Designing a nanobody against a DinB-like protein

The target is a DinB-like domain-containing protein from Micrococcaceae, and the sequence used may be a single domain of it.

Target sequence: MAVSEGDPVKADLLWIADDFRNIVSSARSDELDLPSNGTRWTNRQLLFHMALGQNIALAGIPLLGLFSRLPPPAPRYWSKLLDSCARPYNWVNWAGSAAGGQVLKPERMRGMMDRTTRITVAWYDHADNKALGRGMTMPIRWDPYFLPWMSRRDILEWAPKHYRHHRAQLSLTTLPSLPPSKSPPN

Starting nanobody: QVQLQESGGGLVQAGGSLRVSCAASGRTSSIYRMAWFRQAPGKEREFLAAMRDDGVTNYGDSVRGRFTISRDYAKNSVDLQLDGLRPEDTAVYYCAAVARFRFGGFRGYEVYWGQGTQVTVSS

Here is the predicted structure of the unmutated complex.
Amino acid sequence: MAVSEGDPVKADLLWIADDFRNIVSSARSDELDLPSNGTRWTNRQLLFHMALGQNIALAGIPLLGLFSRLPPPAPRYWSKLLDSCARPYNWVNWAGSAAGGQVLKPERMRGMMDRTTRITVAWYDHADNKALGRGMTMPIRWDPYFLPWMSRRDILEWAPKHYRHHRAQLSLTTLPSLPPSKSPPN
Amino acid sequence: QVQLQESGGGLVQAGGSLRVSCAASGRTSSIYRMAWFRQAPGKEREFLAAMRDDGVTNYGDSVRGRFTISRDYAKNSVDLQLDGLRPEDTAVYYCAAVARFRFGGFRGYEVYWGQGTQVTVSS
């Protein structure tokens, strides 16, 4: 009946899309180029980064599927290689969001978020437990919320943690208050 | 590339005034915007005021009319005059700079932060 409405993964993804739309629609244009709280990004760049995180989660679905079918040494060696590149990754992560935030208008960021959410939810609605359980060893130095091994379900649960972390860093005076913390664990 | 140093914090009685200053060094010609934020214990940083390199200013709603941002060209600093201070203004006050950068044909912004200066308002 309402089982899908109670699914915390789906509820979080839908909430993120709605929350992002509200933030973008209410943001003052003169505040988009102000510093975000304690980061190397402006608010405009941080908004892009928040939308990018949802695309990373969506991209994880086929990638984790691919790597879960390889002989176990291959994903382990790959994740170790990626971990050794944490410093260049950090620079690319910063520069990519700085560039994306300067190129893409906030309305396009909202459109990107809506499309990514629609695709992810559509896939999730038809995924069984076997599909959600596929995973691989992860480069844990790339993100504080990464686990040493992550399934597709784990990457979808990572997405709201990444989103909320950066949402707290926005310095927009029009930022809607978060509802009391009831759903996502820290 | 850009270093920021805040000064002028301290203890003041309610109703009093303080002036906090942010001195910039390094590649200061690249600075597009200077801003002041504050962070009270257990709270997120809050935007207070900003000044663009052409002199345009912005103020946060909570401090409009009480705080004034200004530039001191002789000291190469951006100052925030804090008037009518209340105990709820107690916080660490942070300076930030938005600097232009160029790499090849790419242009963008990078944000730098100072260490902060403590302002304490007693009742």

The site on the target combines a loop running from Asp33 to Thr42 with helical residues including Gln45, Trp91, Trp94, Ala98, Ala99 and Gln102. Numbering is sequential along each chain and follows no antibody scheme. Below, residues belong to the nanobody unless marked as the target's. Every structure and binding outcome here is a computational prediction, not a measurement.

1. Q: In the starting design, Asn58 in CDR2 hydrogen-bonds to target Asp30, while Tyr109 in CDR3 lies against target Gln102 and bonds through its backbone to target Gln45. What do Asn58→Leu and Tyr109→His do?

A: They are predicted to improve binding and are carried forward. Leu58 trades the hydrogen bond for packing against target Asp30 and Leu34, and His109 keeps the backbone bond. The added nonpolar contact may help, though neither change is tested alone.

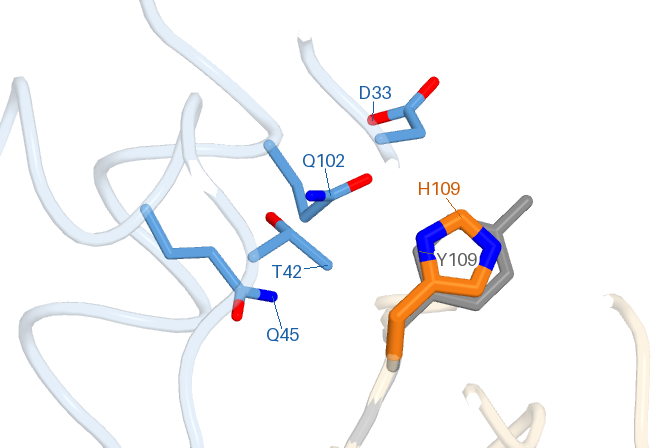
Tyr109→His near target Gln45 and Gln102, with the old side chain gray, the new one orange and target residues blue. In every panel, a dashed line is a polar contact in that particular model; a bond that most other predictions lack is treated as absent in the text.

2. Q: Ala35 in CDR1 rests against target Pro35. How does Ala35→Pro fare?

A: It is a far poorer predicted binder than the best design so far and is dropped. No reliable binding arrangement emerges. Proline restricts the backbone and removes an amide hydrogen, which may distort the strand facing the target loop.

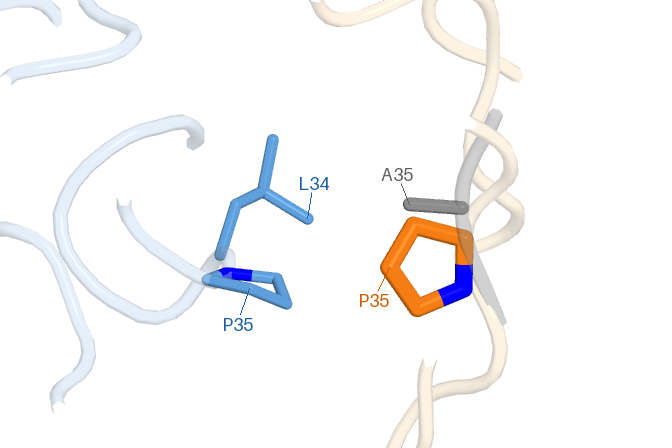
Ala35→Pro beside target Leu34 and Pro35.

3. Q: In CDR3, Ala96 and Val98 touch target Pro35, while Glu110 forms a salt bridge with target Arg40 and contacts target Trp94. What follows from Ala96→Leu, Val98→Ile and Glu110→Gln?

A: A large predicted loss follows, and none is kept. The nanobody cannot be placed with confidence. Neutral glutamine cannot preserve the salt bridge, and leucine may crowd the target proline, so either could contribute.

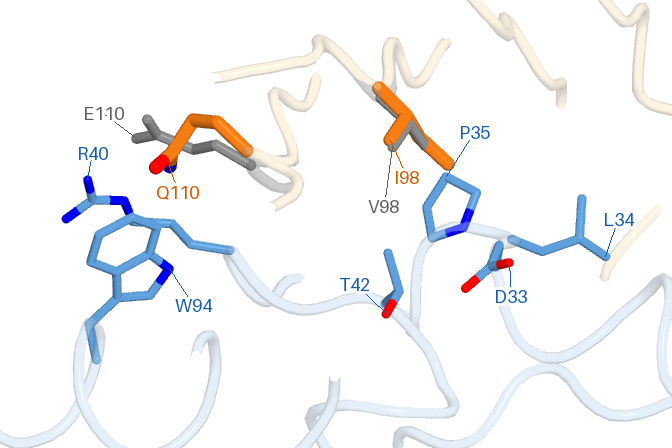
Val98→Ile and Glu110→Gln, overlaid on the earlier pose, with target Pro35, Arg40 and Trp94.

4. Q: Val111 in CDR3 nestles among target Pro35, Arg40, Trp41 and Thr42, and its backbone hydrogen-bonds to that of target Arg40. What does Val111→Leu do?

A: It is predicted to destabilize the complex greatly, so valine stays. The model settles on no dependable pose. Both residues are nonpolar, which suggests a problem of shape: the longer leucine may not fit while the backbones remain paired.

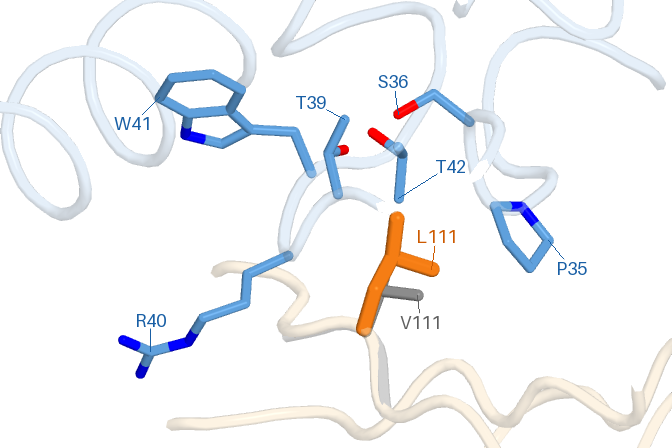
Val111→Leu, overlaid on the earlier pose, among target Pro35, Arg40, Trp41 and Thr42.

5. Q: Tyr32 in CDR1 and Asp53 in CDR2 have no consistent target contact, and Phe103 in CDR3 leans on target Trp91. What about Tyr32→Glu, Asp53→Asn and Phe103→Leu?

A: This is a better predicted binder and becomes the best design so far. Leu103 still meets target Trp91, and the other two remain without steady partners. Elsewhere, Arg33 reaches target Asp33, Phe101 touches target Ala98, and His109 hydrogen-bonds to target Gln102. The loops may settle differently, but the contacts do not reveal which change matters.

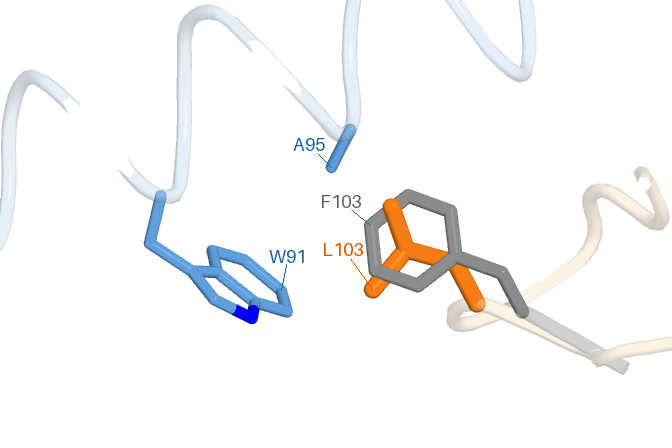
Phe103→Leu beside target Trp91 and Ala95.

6. Q: Gly108 in CDR3 only grazes target Gln102. What happens with Gly108→Leu?

A: The change is predicted to stabilize the complex and is kept. Leu108 lies across target Ala98, Ala99 and Gln102, while Phe101 gives up target Ala98. The small alanines probably leave a shallow nonpolar patch on the helix that leucine can cover and glycine cannot.

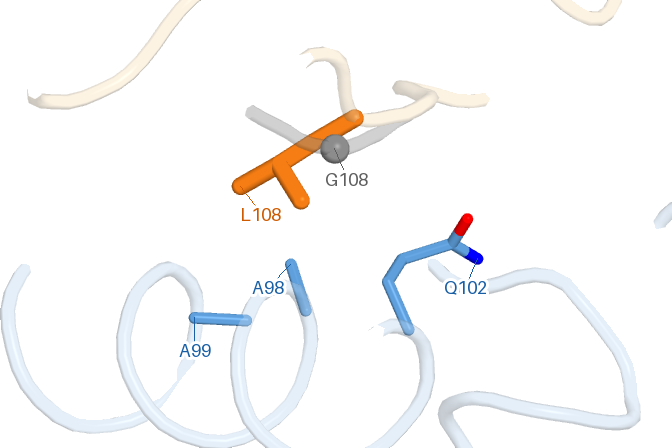
Gly108→Leu with target Ala98, Ala99 and Gln102.

7. Q: Val98 sits against target Pro35. What does Val98→Ile do on its own?

A: Predicted binding is about the same, so valine stays. Ile98 also reaches target Leu34. Other contacts shift both ways: for example, backbone bonds to target Gln102 appear, but Leu108 stops touching it. These shifts may cancel, and the result points to the other changes as the likelier trouble in design 3.

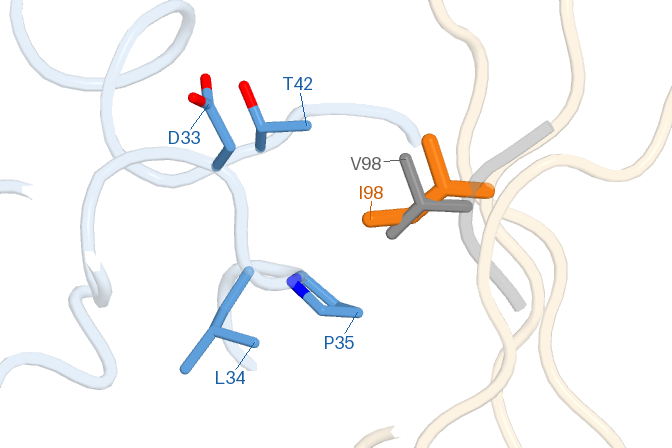
Val98→Ile near target Leu34 and Pro35.

8. Q: Ala50 in CDR2 brushes target Leu34, Ala96 contacts target Pro35, and the His109 backbone bonds to target Gln45. How do Ala50→Phe, Ala96→Ile and His109→Asn fare?

A: Together they are expected to hurt badly and are discarded. The binding arrangement becomes uncertain. Enlarging two alanines next to the same target loop may overcrowd it, although no single change can be blamed.

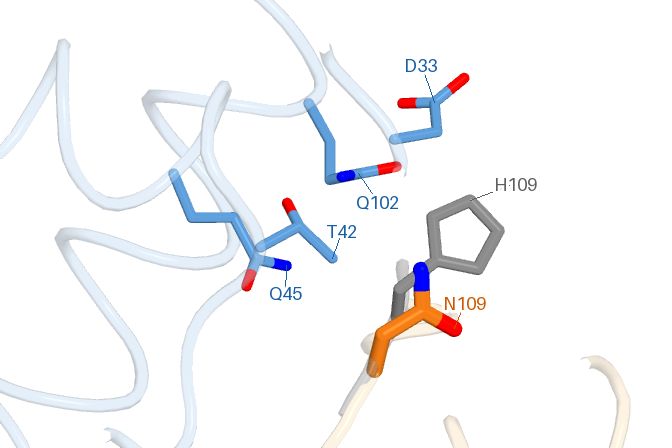
His109→Asn with target Asp33, Thr42, Gln45 and Gln102.

9. Q: Leu58 touches target Asp30 and Leu34, Phe101 in CDR3 meets target Trp94, and Val111 sits in the target loop. What comes of Leu58→Arg, Phe101→Tyr and Val111→Gln?

A: The design is a much poorer predicted binder and is set aside, with no trustworthy pose to inspect. All three changes add polarity at packing positions. Gln111 is a plausible culprit, given that position's sensitivity in design 4.

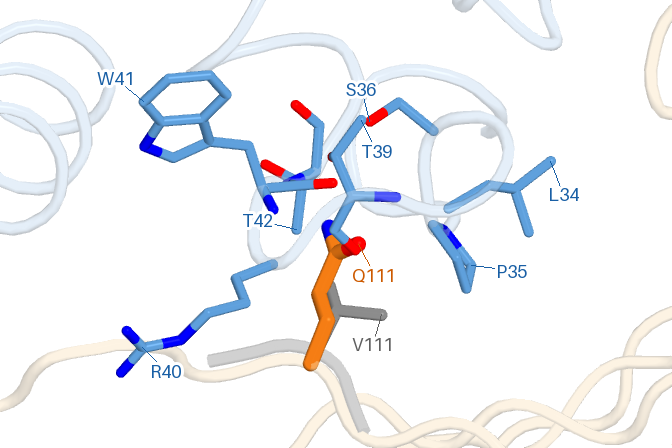
Val111→Gln, overlaid on the earlier pose, among target Pro35, Arg40, Trp41 and Thr42.

10. Q: Arg33 in CDR1 contacts target Asp33, Arg107 in CDR3 skims target Gln102, and Leu108 covers target Ala98, Ala99 and Gln102. What do Arg33→Ile, Arg107→Leu and Leu108→Ala do?

A: They are predicted to impair binding and are not kept. Ile33 and Leu107 make much the same contacts as before, but Ala108 no longer reaches the target alanines. Uncovering that patch probably outweighs new contacts made by Val98 and Phe106, though removing two positive charges may also matter.

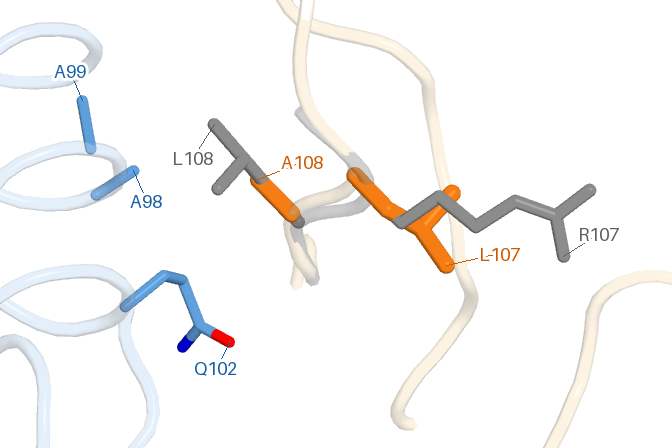
Leu108→Ala and Arg107→Leu near target Ala98, Ala99 and Gln102.

11. Q: Leu58 lies against target Asp30 and Leu34, and His109 makes its backbone bond to target Gln45. What about Leu58→Asn with His109→Leu?

A: The pair is predicted to be roughly neutral, and the best design so far stands. Asn58 regains its hydrogen bond to target Asp30 but leaves target Leu34. Leu109 keeps the backbone bond and adds contact with target Asp33, Thr42 and Gln102. The effects may offset each other, or both may be small.

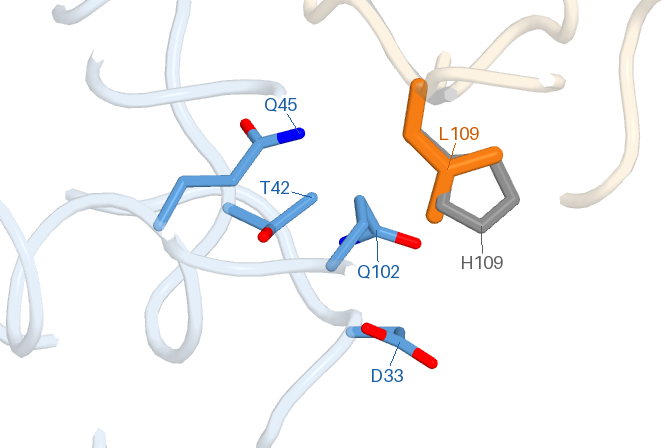
His109→Leu with target Asp33, Thr42, Gln45 and Gln102.

12. Q: Leu108 spans target Ala98, Ala99 and Gln102. How does Leu108→Glu fare?

A: The predicted loss is large, so leucine stays. Glu108 still touches both alanines and even hydrogen-bonds to the backbone of target Ala99. That bond probably cannot repay the cost of stripping water from a charged group on a nonpolar surface.

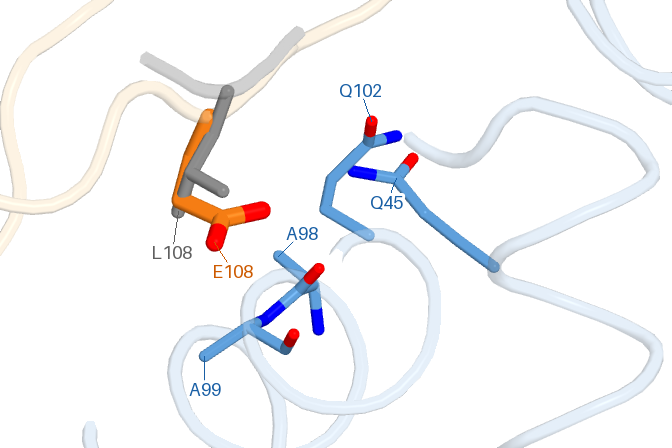
Leu108→Glu beside target Ala98, Ala99 and Gln102.

13. Q: Ala96 touches target Pro35, and Leu103 touches target Trp91. What follows from Ala96→Tyr and Leu103→Ile?

A: They are predicted to destabilize the complex severely and are dropped. No clear placement is found. As in designs 3 and 8, a bigger residue at 96 may lack room against the target proline, though Ile103 could contribute.

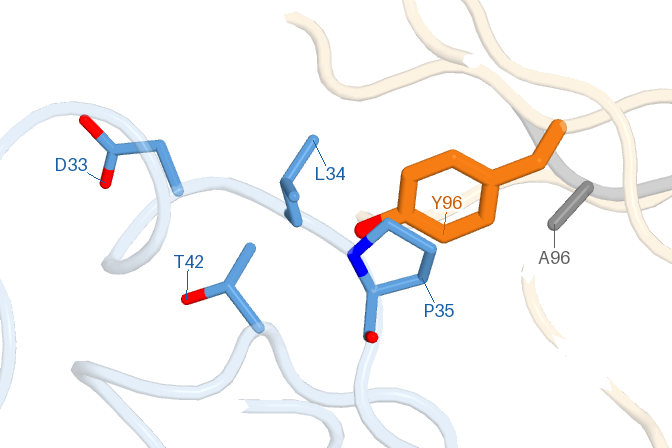
Ala96→Tyr near target Leu34, Pro35 and Thr42.

14. Q: Arg33 meets target Asp33, Ala50 lightly touches target Leu34, and the His109 backbone bonds to target Gln45. What do Arg33→His, Ala50→Tyr and His109→Asp do?

A: They are expected to hurt and are left behind. His33 bonds to the backbone of target Asp33, Tyr50 rests on target Leu34, and Asp109 adds a backbone bond to target Gln102. However, Asp109 brings its negative charge close to target Asp33. Repulsion may explain the result, along with Leu58 losing target Leu34 and Leu108 losing target Gln102.

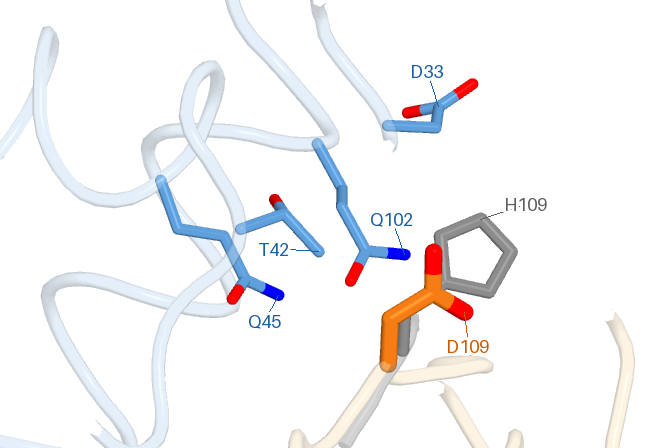
His109→Asp with target Asp33, Thr42, Gln45 and Gln102.

15. Q: Ala35 contacts target Pro35, Arg107 grazes target Gln102, and His109 bonds through its backbone to target Gln45. What comes of Ala35→Phe, Arg107→Asn and His109→Leu?

A: The result is a predicted gain, and all three are carried forward. Phe35 covers target Leu34 and Pro35, the backbones of Asn107 and Leu109 bond to target Gln102, and the bond to target Gln45 remains. Framework Asp61 gains a salt bridge with target Arg28, Phe101 reaches target Trp91, and Leu108 reaches target Trp94, while contacts with target Asp30, Asp33 and Ser171 fade. Broader nonpolar coverage may be the reason, but the credit belongs to the set.

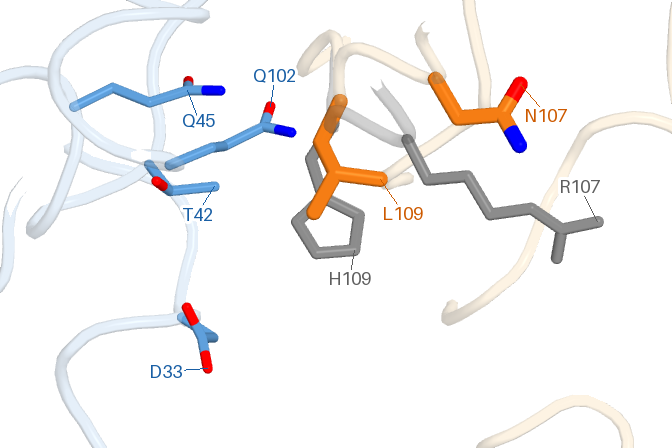
His109→Leu and Arg107→Asn near target Gln45 and Gln102.

16. Q: Leu58 now only brushes target Asp30, Leu108 covers target Trp94, Ala95, Ala98 and Ala99, and Val111 occupies the target loop. How do Leu58→Val, Leu108→Phe and Val111→Met fare?

A: They are predicted to impair binding greatly and are discarded. The modelled arrangement is too uncertain to read. Methionine may be too long at 111, as leucine seems to be, and phenylalanine may fit the helix poorly.

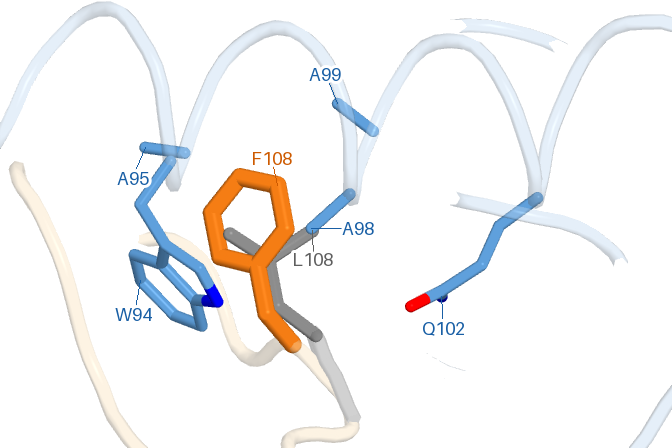
Leu108→Phe, overlaid on the earlier pose, with target Trp94, Ala95, Ala98 and Ala99.

17. Q: The Asn107 backbone bonds to target Gln102, the Leu109 backbone to target Gln45 and Gln102, and Val111 pairs with target Arg40 inside the loop. What about Asn107→Thr, Leu109→Val and Val111→Ile?

A: This is a far poorer predicted binder, and it is not kept. No convincing pose emerges. Branching next to the backbone at 107 and 109 may reshape CDR3, or isoleucine's extra carbon may overfill the space at 111.

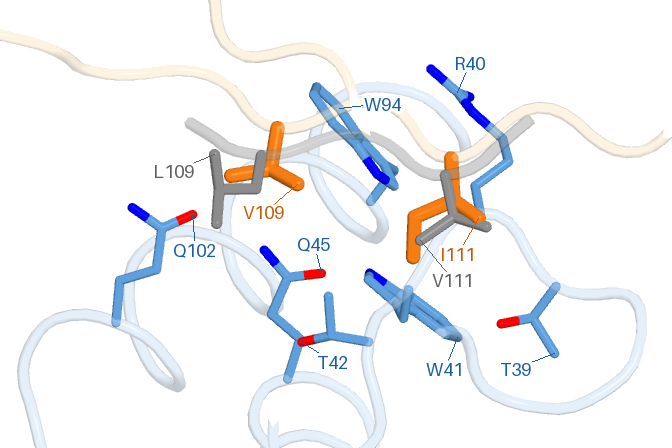
Val111→Ile and Leu109→Val, overlaid on the earlier pose, with target Arg40, Trp41, Gln45 and Gln102.

The best design overall is design 15, a far better predicted binder than the start. It carries Tyr32→Glu, Ala35→Phe, Asp53→Asn, Asn58→Leu, Phe103→Leu, Arg107→Asn, Gly108→Leu and Tyr109→Leu.

Final nanobody: QVQLQESGGGLVQAGGSLRVSCAASGRTSSIERMFWFRQAPGKEREFLAAMRNDGVTLYGDSVRGRFTISRDYAKNSVDLQLDGLRPEDTAVYYCAAVARFRLGGFNLLEVYWGQGTQVTVSS

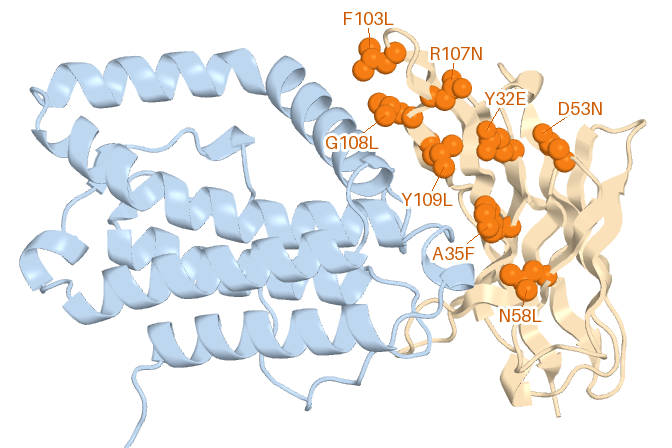
The final complex, with the target pale blue, the nanobody pale orange and side chains that differ from the start as orange spheres.

The predictions favor a binder that surrounds target Leu34 and Pro35 with closely fitting nonpolar side chains: aromatic Phe35, Phe37, Phe47 and Trp113, small Ala96, and Val111. On the helical face, they favor leucine at 108 over the target alanines, with Phe101 and Leu103 against the target tryptophans. Acidic Glu110 and Asp61 pair with target Arg40 and Arg28, respectively. Positions 107 and 109 hydrogen-bond to the target glutamines through their backbones, and 109 accepts histidine or leucine.

The predictions argue most directly against proline at 35, glutamate at 108 and leucine at 111, each tested alone. Evidence from combined changes also cautions against enlarging Ala96, other replacements for Val111, shrinking Leu108, neutralizing Glu110, and placing a negative charge at 109 beside target Asp33.